The target is a phage gp6-like head-tail connector protein from Eggerthellaceae.

Target sequence: MADETLEILKASQIPSNVLLRHLRLDPDYVDDLEMQSVSAAYDAALSYVYERCGIDAAYADEHPDIAIAVLVLARDMYDNRSLYVDKSNVNRAAESILSCHDFNLI

Starting nanobody, numbered sequentially along the chain: DVQLQESGGGLVQAGGSLRLSCAASGSILNFFEIGWWRQAPGKEREFVARIGSSGNTELADSVKGRFTISIDSAENTLALQMNRLKPEDTAVYYCFADYAREYWGQGTQVTVSS

Predicted complex (target, then binder):
Amino acid sequence: MADETLEILKASQIPSNVLLRHLRLDPDYVDDLEMQSVSAAYDAALSYVYERCGIDAAYADEHPDIAIAVLVLARDMYDNRSLYVDKSNVNRAAESILSCHDFNLI
Amino acid sequence: DVQLQESGGGLVQAGGSLRLSCAASGSILNFFEIGWWRQAPGKEREFVARIGSSGNTELADSVKGRFTISIDSAENTLALQMNRLKPEDTAVYYCFADYAREYWGQGTQVTVSS
């Protein structure tokens, strides 16, 4: 019996255990400082996606591919110790997804 | 393990107010998310309000403008201020926290009489 909530990942509602595993961290061994770093990377990725696409949480949560882009960006930010998207290091997989949801390009 | 304990539920007339509190055993400011969900009889548990990792708040559309969520860091408690209560707000209210895994309180009953 599958949990139907596990099939629909919502960008603004990604559980911390899913986020931690995506970042290659073990939820059983995370301390407060690590959790703070993970939270900062996730928040930065969400903010980037909202601004980049001109969307809000409601729209993002209805599109599972955006959730994947958020996870990819959060991992990049966490791994590079950067809470900003560097234009010289744009993640192509995330941008491929986000370009399909860009409401700023009018 | 994080333990959560709700308080403040009760019976109130429609249009009235209640304030729920949730005490946590761990530091609330370190949680990835903390919030409130509710479950009415015969219905699925539904989202009410949350405070995310950035400190941003989100409320369900059905309660926007009527409910306010806040953290009292000195008391290490989460609060839900519920104003202009309606009979459809009647439910068991659960405190919820996400810190590497999900934690739930045992719930507090809110009953709104018409």
């Amino acid at each position: 019996m599958a949990d139907e909530t596990l099939e629909i990942l919502k960008a603004s509602q990604i559980p911390s255990n899913v986020l931690l595993r995506h970042l290659r961290l073990d939820p059983d061994y995370v301390d407060d400082l690590e959790m703070q770093s993970v939270s900062a990377a996730y928040d930065a990725a969400l903010s980037y996606v909202y601004e980049r696409c001109g969307i809000d949480a409601a729209y993002a949560d209805e599109h599972p591919d955006i959730a994947i882009a958020v996870l990819v960006l959060a991992r990049d930010m966490y791994d590079n110790r950067s809470l900003y998207v560097d234009k010289s290091n744009v993640n192509r997989a995330a941008e491929s997804i986000l370009s399909c949801h860009d409401f700023n390009l009018i | 393990d994080v333990q959560l304990q709700e308080s403040g539920g009760g019976l109130v007339q429609a249009g009235g107010s209640l304030r729920l509190s949730c005490a946590a055993s761990g530091s609330i400011l370190n949680f990835f998310e903390i919030g409130w969900w509710r479950q009415a009889p015969g219905k699925e548990r539904e989202f009410v309000a949350r405070i995310g990792s950035s400190g941003n708040t989100e409320l369900a559309d059905s309660v926007k403008g009527r409910f306010t969520i806040s953290i009292d860091s000195a008391e290490n408690t989460l609060a839900l201020q519920m104003n202009r209560l309606k009979p459809e707000d009647t439910a068991v209210y659960y405190c919820f926290a996400d810190y590497a895994r999900e934690y739930w309180g045992q719930g507090t009953q809110v009953t709104v009489s018409s």

Every structure and outcome here was computed rather than measured, with each swap judged by its predicted interface.

## Variant 1: S54M

Put simply, S54M made this binder stick less tightly in the prediction. The CDR2 serine had rested against the target's D43, hydrogen-bonding to it through the backbone. Methionine touched D43 and reached L46, but that bond disappeared, as did the contacts between the binder's N30 and the target's D32. Those losses probably outweighed the new packing.

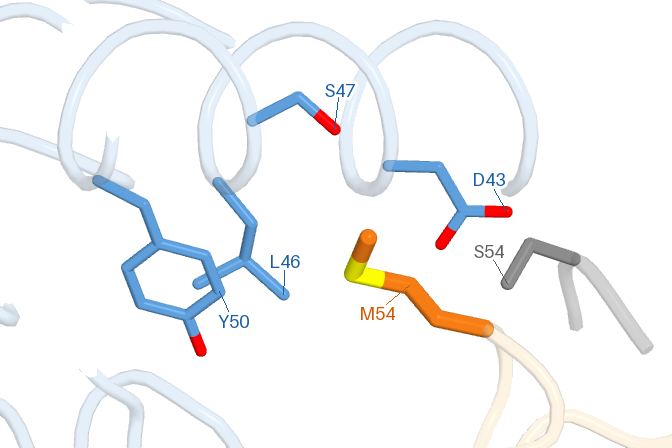
S54M near the target's D43 and L46, with the old side chain gray, the new one orange and target residues blue. Throughout, dashed lines are the polar contacts of just the one model drawn; the text follows the consensus of the predictions, so the two can differ.

## Variant 2: D98E+Y99L

For this binder, D98E+Y99L severely hindered predicted binding. Both positions lie in CDR3. D98 had hydrogen-bonded to the target's S16, side chain and backbone, while Y99 had done likewise with D32 and leaned on M35. No reliable pose emerged, and we could not yet separate the two swaps.

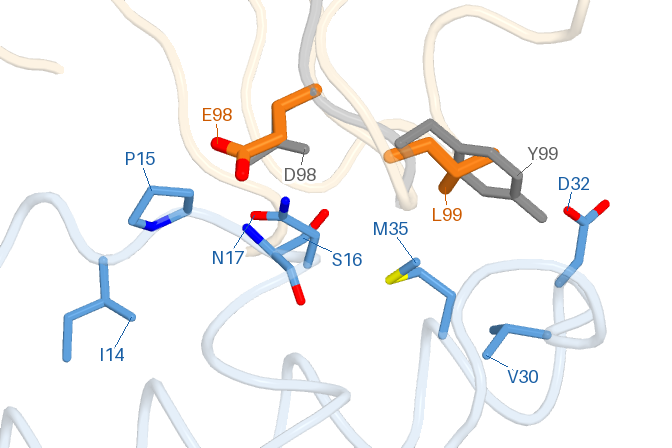
D98E+Y99L laid onto the earlier pose, near the target's S16, D32 and M35.

## Variant 3: R50W+Y99L

The R50W+Y99L variant's predicted affinity sank far below that of the starting design. R50, in CDR2, had only grazed the target's Q13, so Y99 had more to lose. Still, a bulky tryptophan could have caused trouble too, and the placement was too uncertain to tell.

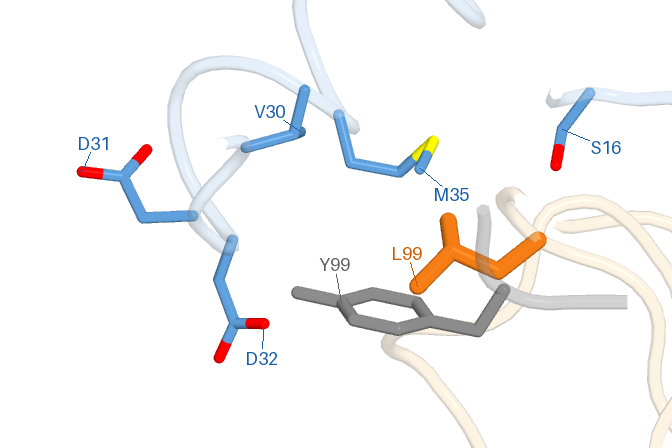
Y99L laid onto the earlier pose, near the target's D32 and M35.

## Variant 4: Y99L

Taken alone, Y99L was predicted to bind far less tightly than the starting design. Again the binder found no convincing position, so this swap could have accounted for both preceding results. Leucine might suit the target's M35, but its side chain cannot hydrogen-bond to D32.

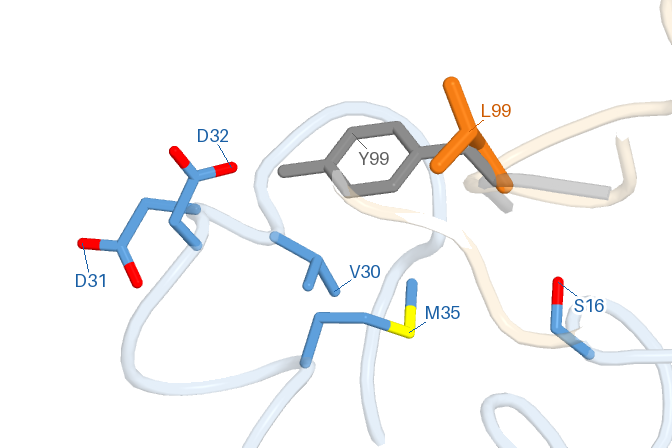
Y99L laid onto the earlier pose, beside the target's V30, D32 and M35.

## Variant 5: S53G+A100D

With S53G+A100D, modelled binding weakened sharply, and no dependable pose remained. S53 had touched the target's S39 and hydrogen-bonded to D43. A100 had sat against P27, its backbone bonded to S16. Removing a hydroxyl or putting a charge on a nonpolar patch could each have been costly.

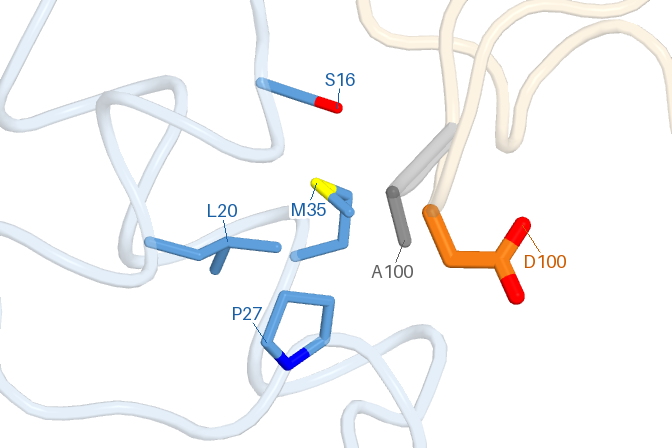
A100D laid onto the earlier pose, near the target's S16, L20, P27 and M35.

## Variant 6: R101H

Against the target, the R101H form performed on a par with the starting design in the prediction, and was not kept. The CDR3 arginine had formed a salt bridge with the target's D28. Histidine offered a hydrogen bond to D28 and contact with P27, apparently an even trade.

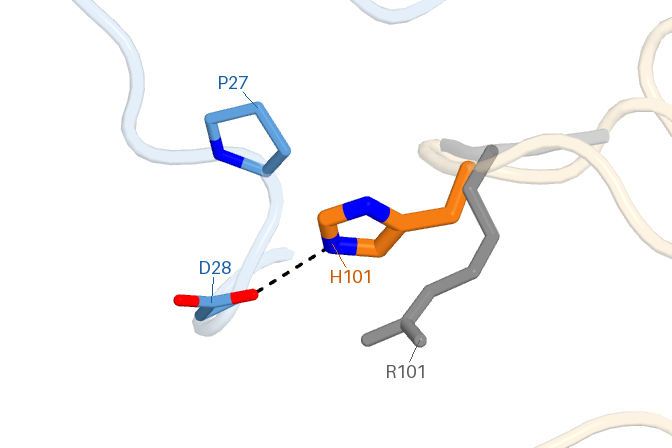
R101H beside the target's P27 and D28.

## Variant 7: Y99V

Y99V was predicted to make this binder stick far less tightly. Valine is shorter than leucine and just as nonpolar, and it too left the pose unresolved. That strengthened the suspicion that position 99 had to reach the target's D32 with a polar group.

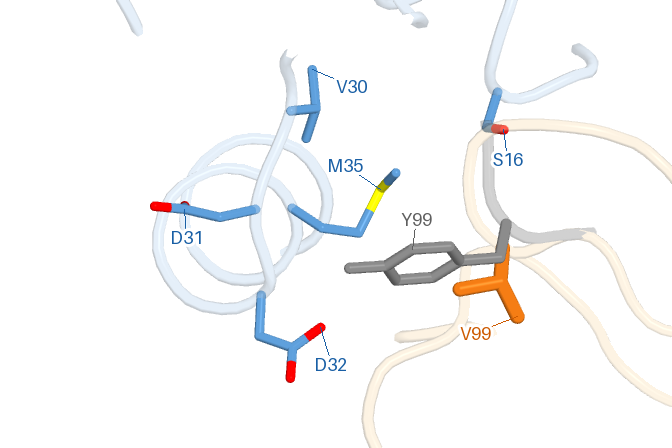
Y99V laid onto the earlier pose, near the target's D32 and M35.

## Variant 8: S53H+D98L

For this binder, S53H+D98L greatly hindered computed binding. Histidine put a ring where serine had bonded to the target's D43, and leucine removed the carboxylate that had engaged S16. Without a trustworthy pose, we could not divide the blame.

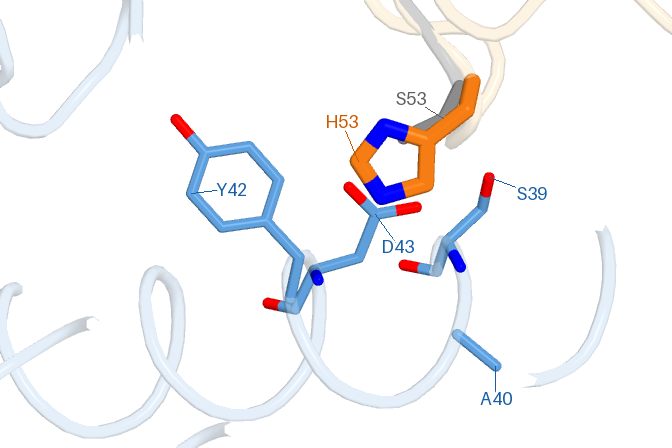
S53H laid onto the earlier pose, near the target's S39, Y42 and D43.

## Variant 9: L29S+G52F

The L29S+G52F variant's predicted affinity rose above the starting design's, making it the best design so far. Neither original residue had touched the target consistently, nor did S29 in CDR1. F52 in CDR2, however, lay against the target's Q13.

Other contacts shifted too. The binder's N30 left D32 and made a backbone hydrogen bond to S39, F32 added P15, and A100 added M35, while S53 lost its bond to D43. The new ring was a plausible contributor, but neither swap was tested alone. Both were carried forward.

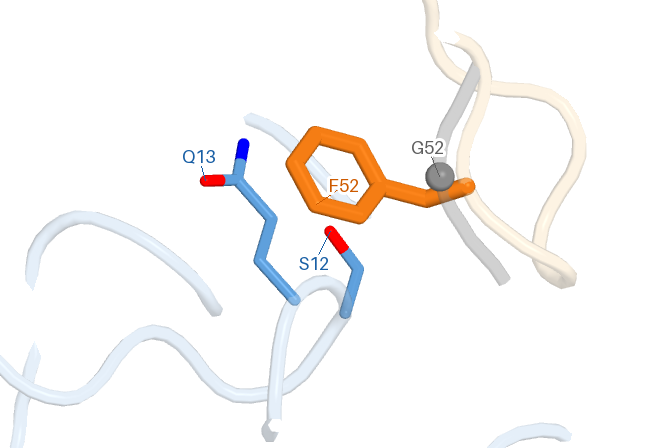
G52F near the target's S12 and Q13, with the old binder laid onto the new pose.

## Variant 10: R50F+N56H

The R50F+N56H variant was expected to bind far less tightly than the best design so far. R50 had brushed the target's Q13, and N56 had hydrogen-bonded to S12. Two more rings may have crowded CDR2 around F52, but no credible pose was available to check.

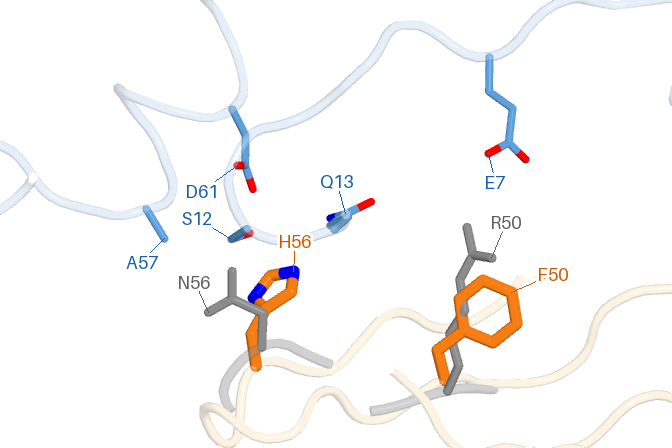
R50F+N56H laid onto the earlier pose, near the target's S12, Q13 and A57.

## Variant 11: F32Y+R50Y

With F32Y+R50Y, predicted binding fell steeply, and the placement became uncertain. F32, in CDR1, had nestled among the target's P15, S16, L19, M35, S39 and Y42. That largely nonpolar pocket may have had no place for a hydroxyl, though the tyrosine at 50 could also have been responsible.

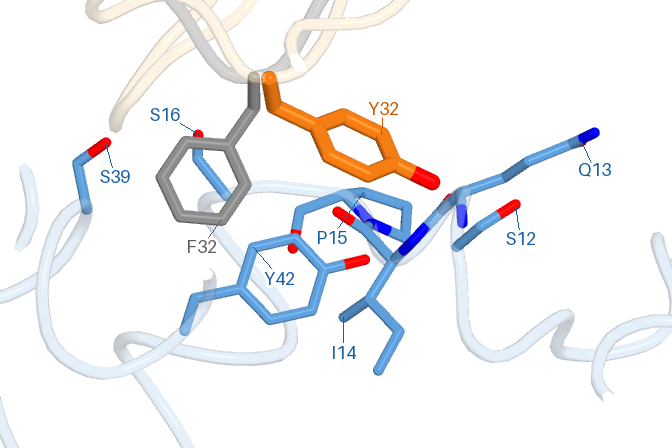
F32Y laid onto the earlier pose, near the target's P15, S16, S39 and Y42.

## Variant 12: F32N

Against the target, the F32N form performed far worse in the model than the best design so far, yielding no reliable pose. This time position 32 changed alone. A small, polar amide presumably could not replace a broad ring against the target's L19, M35 and Y42.

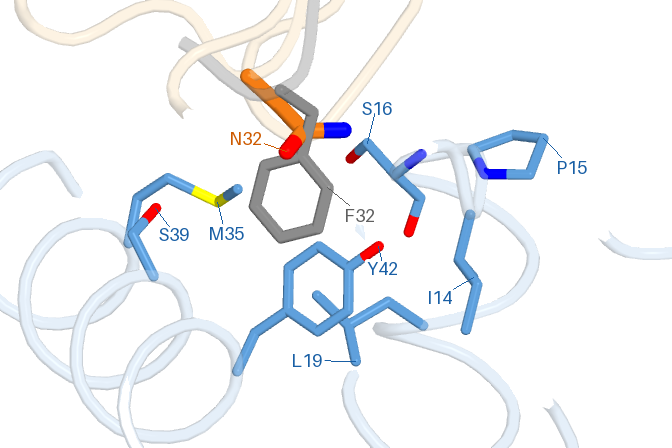
F32N among the target's P15, L19, M35 and Y42.

## Variant 13: F32L+S53A

Put simply, F32L+S53A made the predicted grip much looser. Here we had a pose to inspect. Leucine kept the target's S16, L19, M35 and Y42 but missed P15 and S39, while alanine lost serine's faint contact with Y42 and D43. The binder's A100 also left M35, although R101 regained its salt bridge to D28. An underfilled pocket seemed the likeliest cause, though S53A may have contributed.

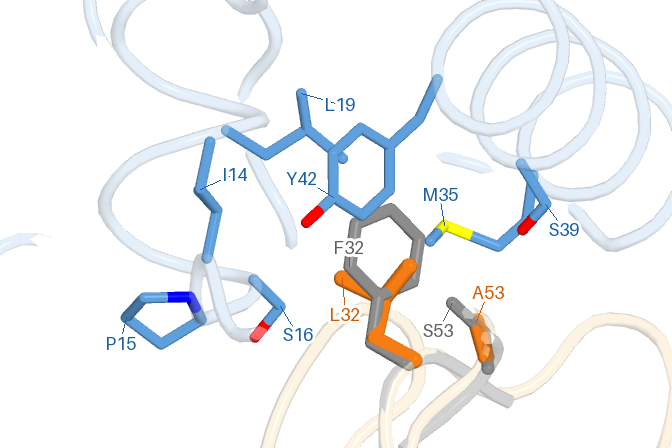
F32L+S53A, with the target's P15, L19, M35, S39 and Y42.

## Variant 14: D98N

For this binder, D98N badly hindered predicted binding, leaving no convincing pose. Asparagine is about the size of aspartate, but loses the charge and trades an accepting oxygen for a donor group. The target's S16, at the start of a helix, probably favored a carboxylate to accept bonds from both its backbone and its hydroxyl.

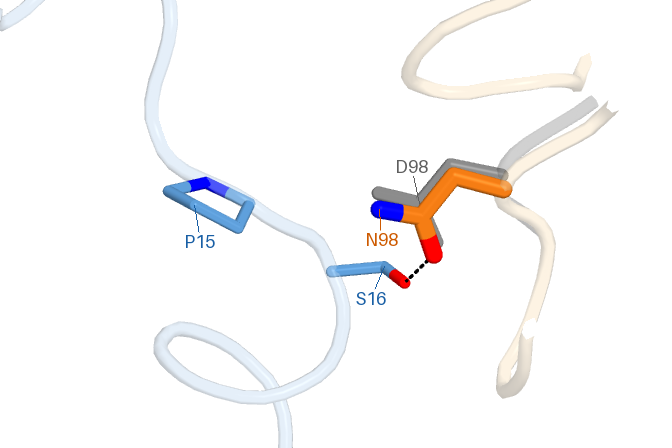
D98N beside the target's P15 and S16.

## Variant 15: F32K+A100I

The F32K+A100I variant's computed affinity dropped far below that of the best design so far. Lysine brought a charge to F32's nonpolar pocket, and isoleucine added bulk where A100 had fitted against the target's S16 and M35. Either might explain why the pose became unreliable.

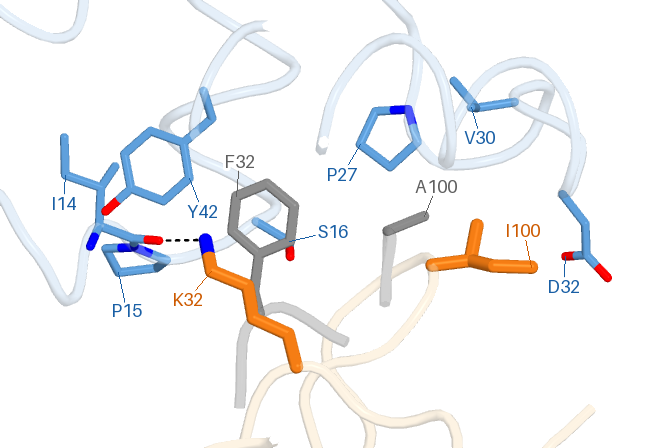
F32K+A100I, with the target's S16, P27, V30 and Y42.

## Variant 16: N56V

Taken alone, N56V was predicted to bind more tightly than the best design so far, and it took over that role. Asparagine had hydrogen-bonded to the target's S12, whereas valine only skimmed S12, Q13 and A57. The contacts did not explain the gain.

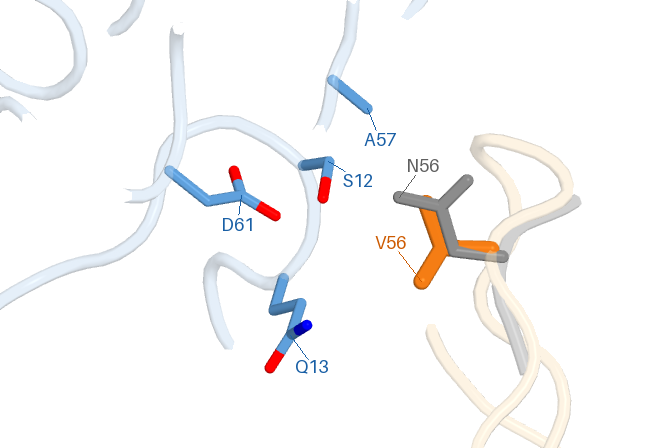
N56V near the target's S12, Q13 and A57.

## Variant 17: F52L+Y99F

With F52L+Y99F, modelled binding weakened greatly, and no firm pose emerged. Leucine removed the ring lying on the target's Q13, while phenylalanine kept the ring at 99 but dropped its hydroxyl. That fitted a need for polar contact with D32, although F52L prevented a clean test.

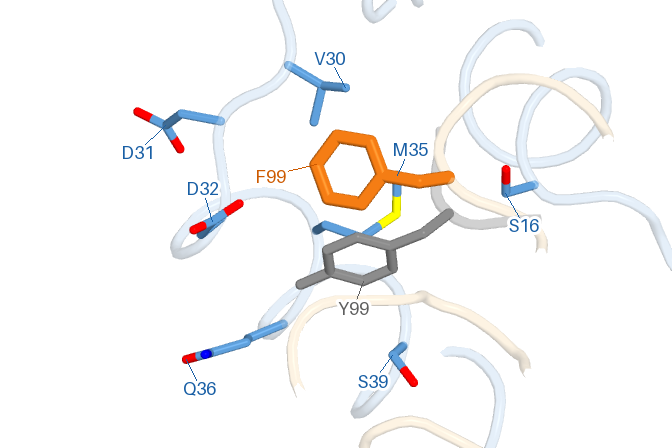
Y99F near the target's D32, M35 and Q36.

## Variant 18: S53R+S54M

Against the target, the S53R+S54M form was predicted to outperform the best design so far, and both swaps were kept. S53 had hardly touched the target's Y42 and D43, whereas arginine lay along Y42 and formed a salt bridge with D43. S54 had by now been bonding to the backbone of S12, but methionine settled against D43 and L46. The binder's V56 gained firmer contact with S12.

Remember that S54M alone had lowered predicted binding in the starting design. Arginine may have supplied the polar link to D43 that was missing then, but the intervening swaps could also have mattered.

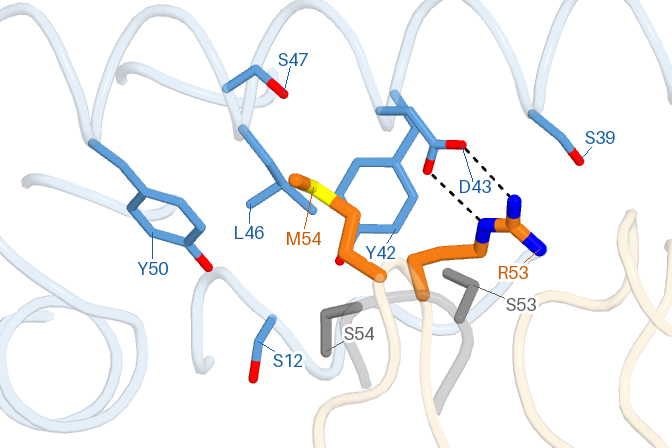
S53R+S54M beside the target's Y42, D43 and L46.

## Variant 19: Y99R+A100Y

Y99R+A100Y made this binder stick less tightly in the prediction. Arginine formed a salt bridge with the target's D32 but lacked tyrosine's contact with M35. Y100 touched V30 and M35 without alanine's backbone bond to S16, and the binder's N30 and F32 both lost S39. The setback was milder than with nonpolar residues at 99, perhaps because D32 still had a partner.

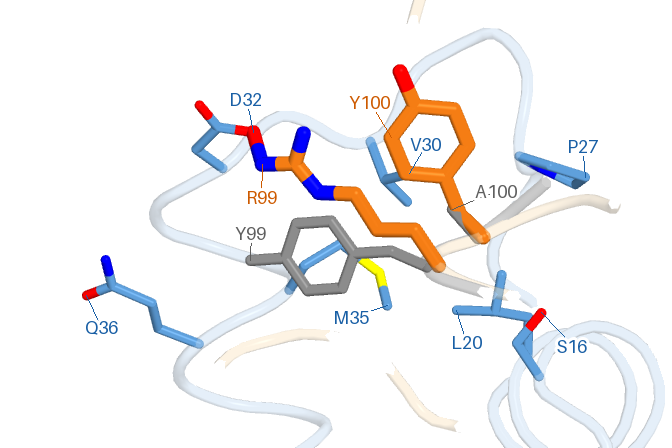
Y99R+A100Y near the target's S16, V30, D32 and M35.

## What the predictions favored

The best design overall was variant 18, carrying L29S+G52F+S53R+S54M+N56V. It had a confidently modelled interface and far better predicted binding than the starting design.

Its sequence: DVQLQESGGGLVQAGGSLRLSCAASGSISNFFEIGWWRQAPGKEREFVARIFRMGVTELADSVKGRFTISIDSAENTLALQMNRLKPEDTAVYYCFADYAREYWGQGTQVTVSS

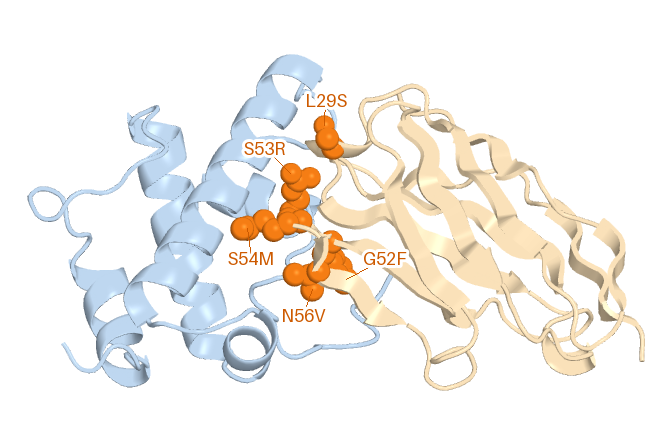
The whole final complex, with the target pale blue, the binder pale orange and the changed side chains as orange spheres.

So what did this target want? The predictions favored keeping three binder residues: F32, filling the largely nonpolar pocket around the target's L19, M35 and Y42; D98, accepting hydrogen bonds from S16; and Y99, bonding to D32 while covering M35. Beside them, N30 and a small A100 supplied backbone bonds to the target's S39 and S16.

The predicted gains all involved CDR2, with an aromatic ring at 52 against the target's Q13, a long cation at 53 for Y42 and D43, methionine at 54 toward L46 in that setting, and valine at 56 near S12.

The predictions argued against a smaller or polar residue at 32, loss of the carboxylate at 98, and nonpolar replacements at 99. Aromatics at 50 and larger residues at 100 also looked unfavorable, but were only ever tried alongside other swaps.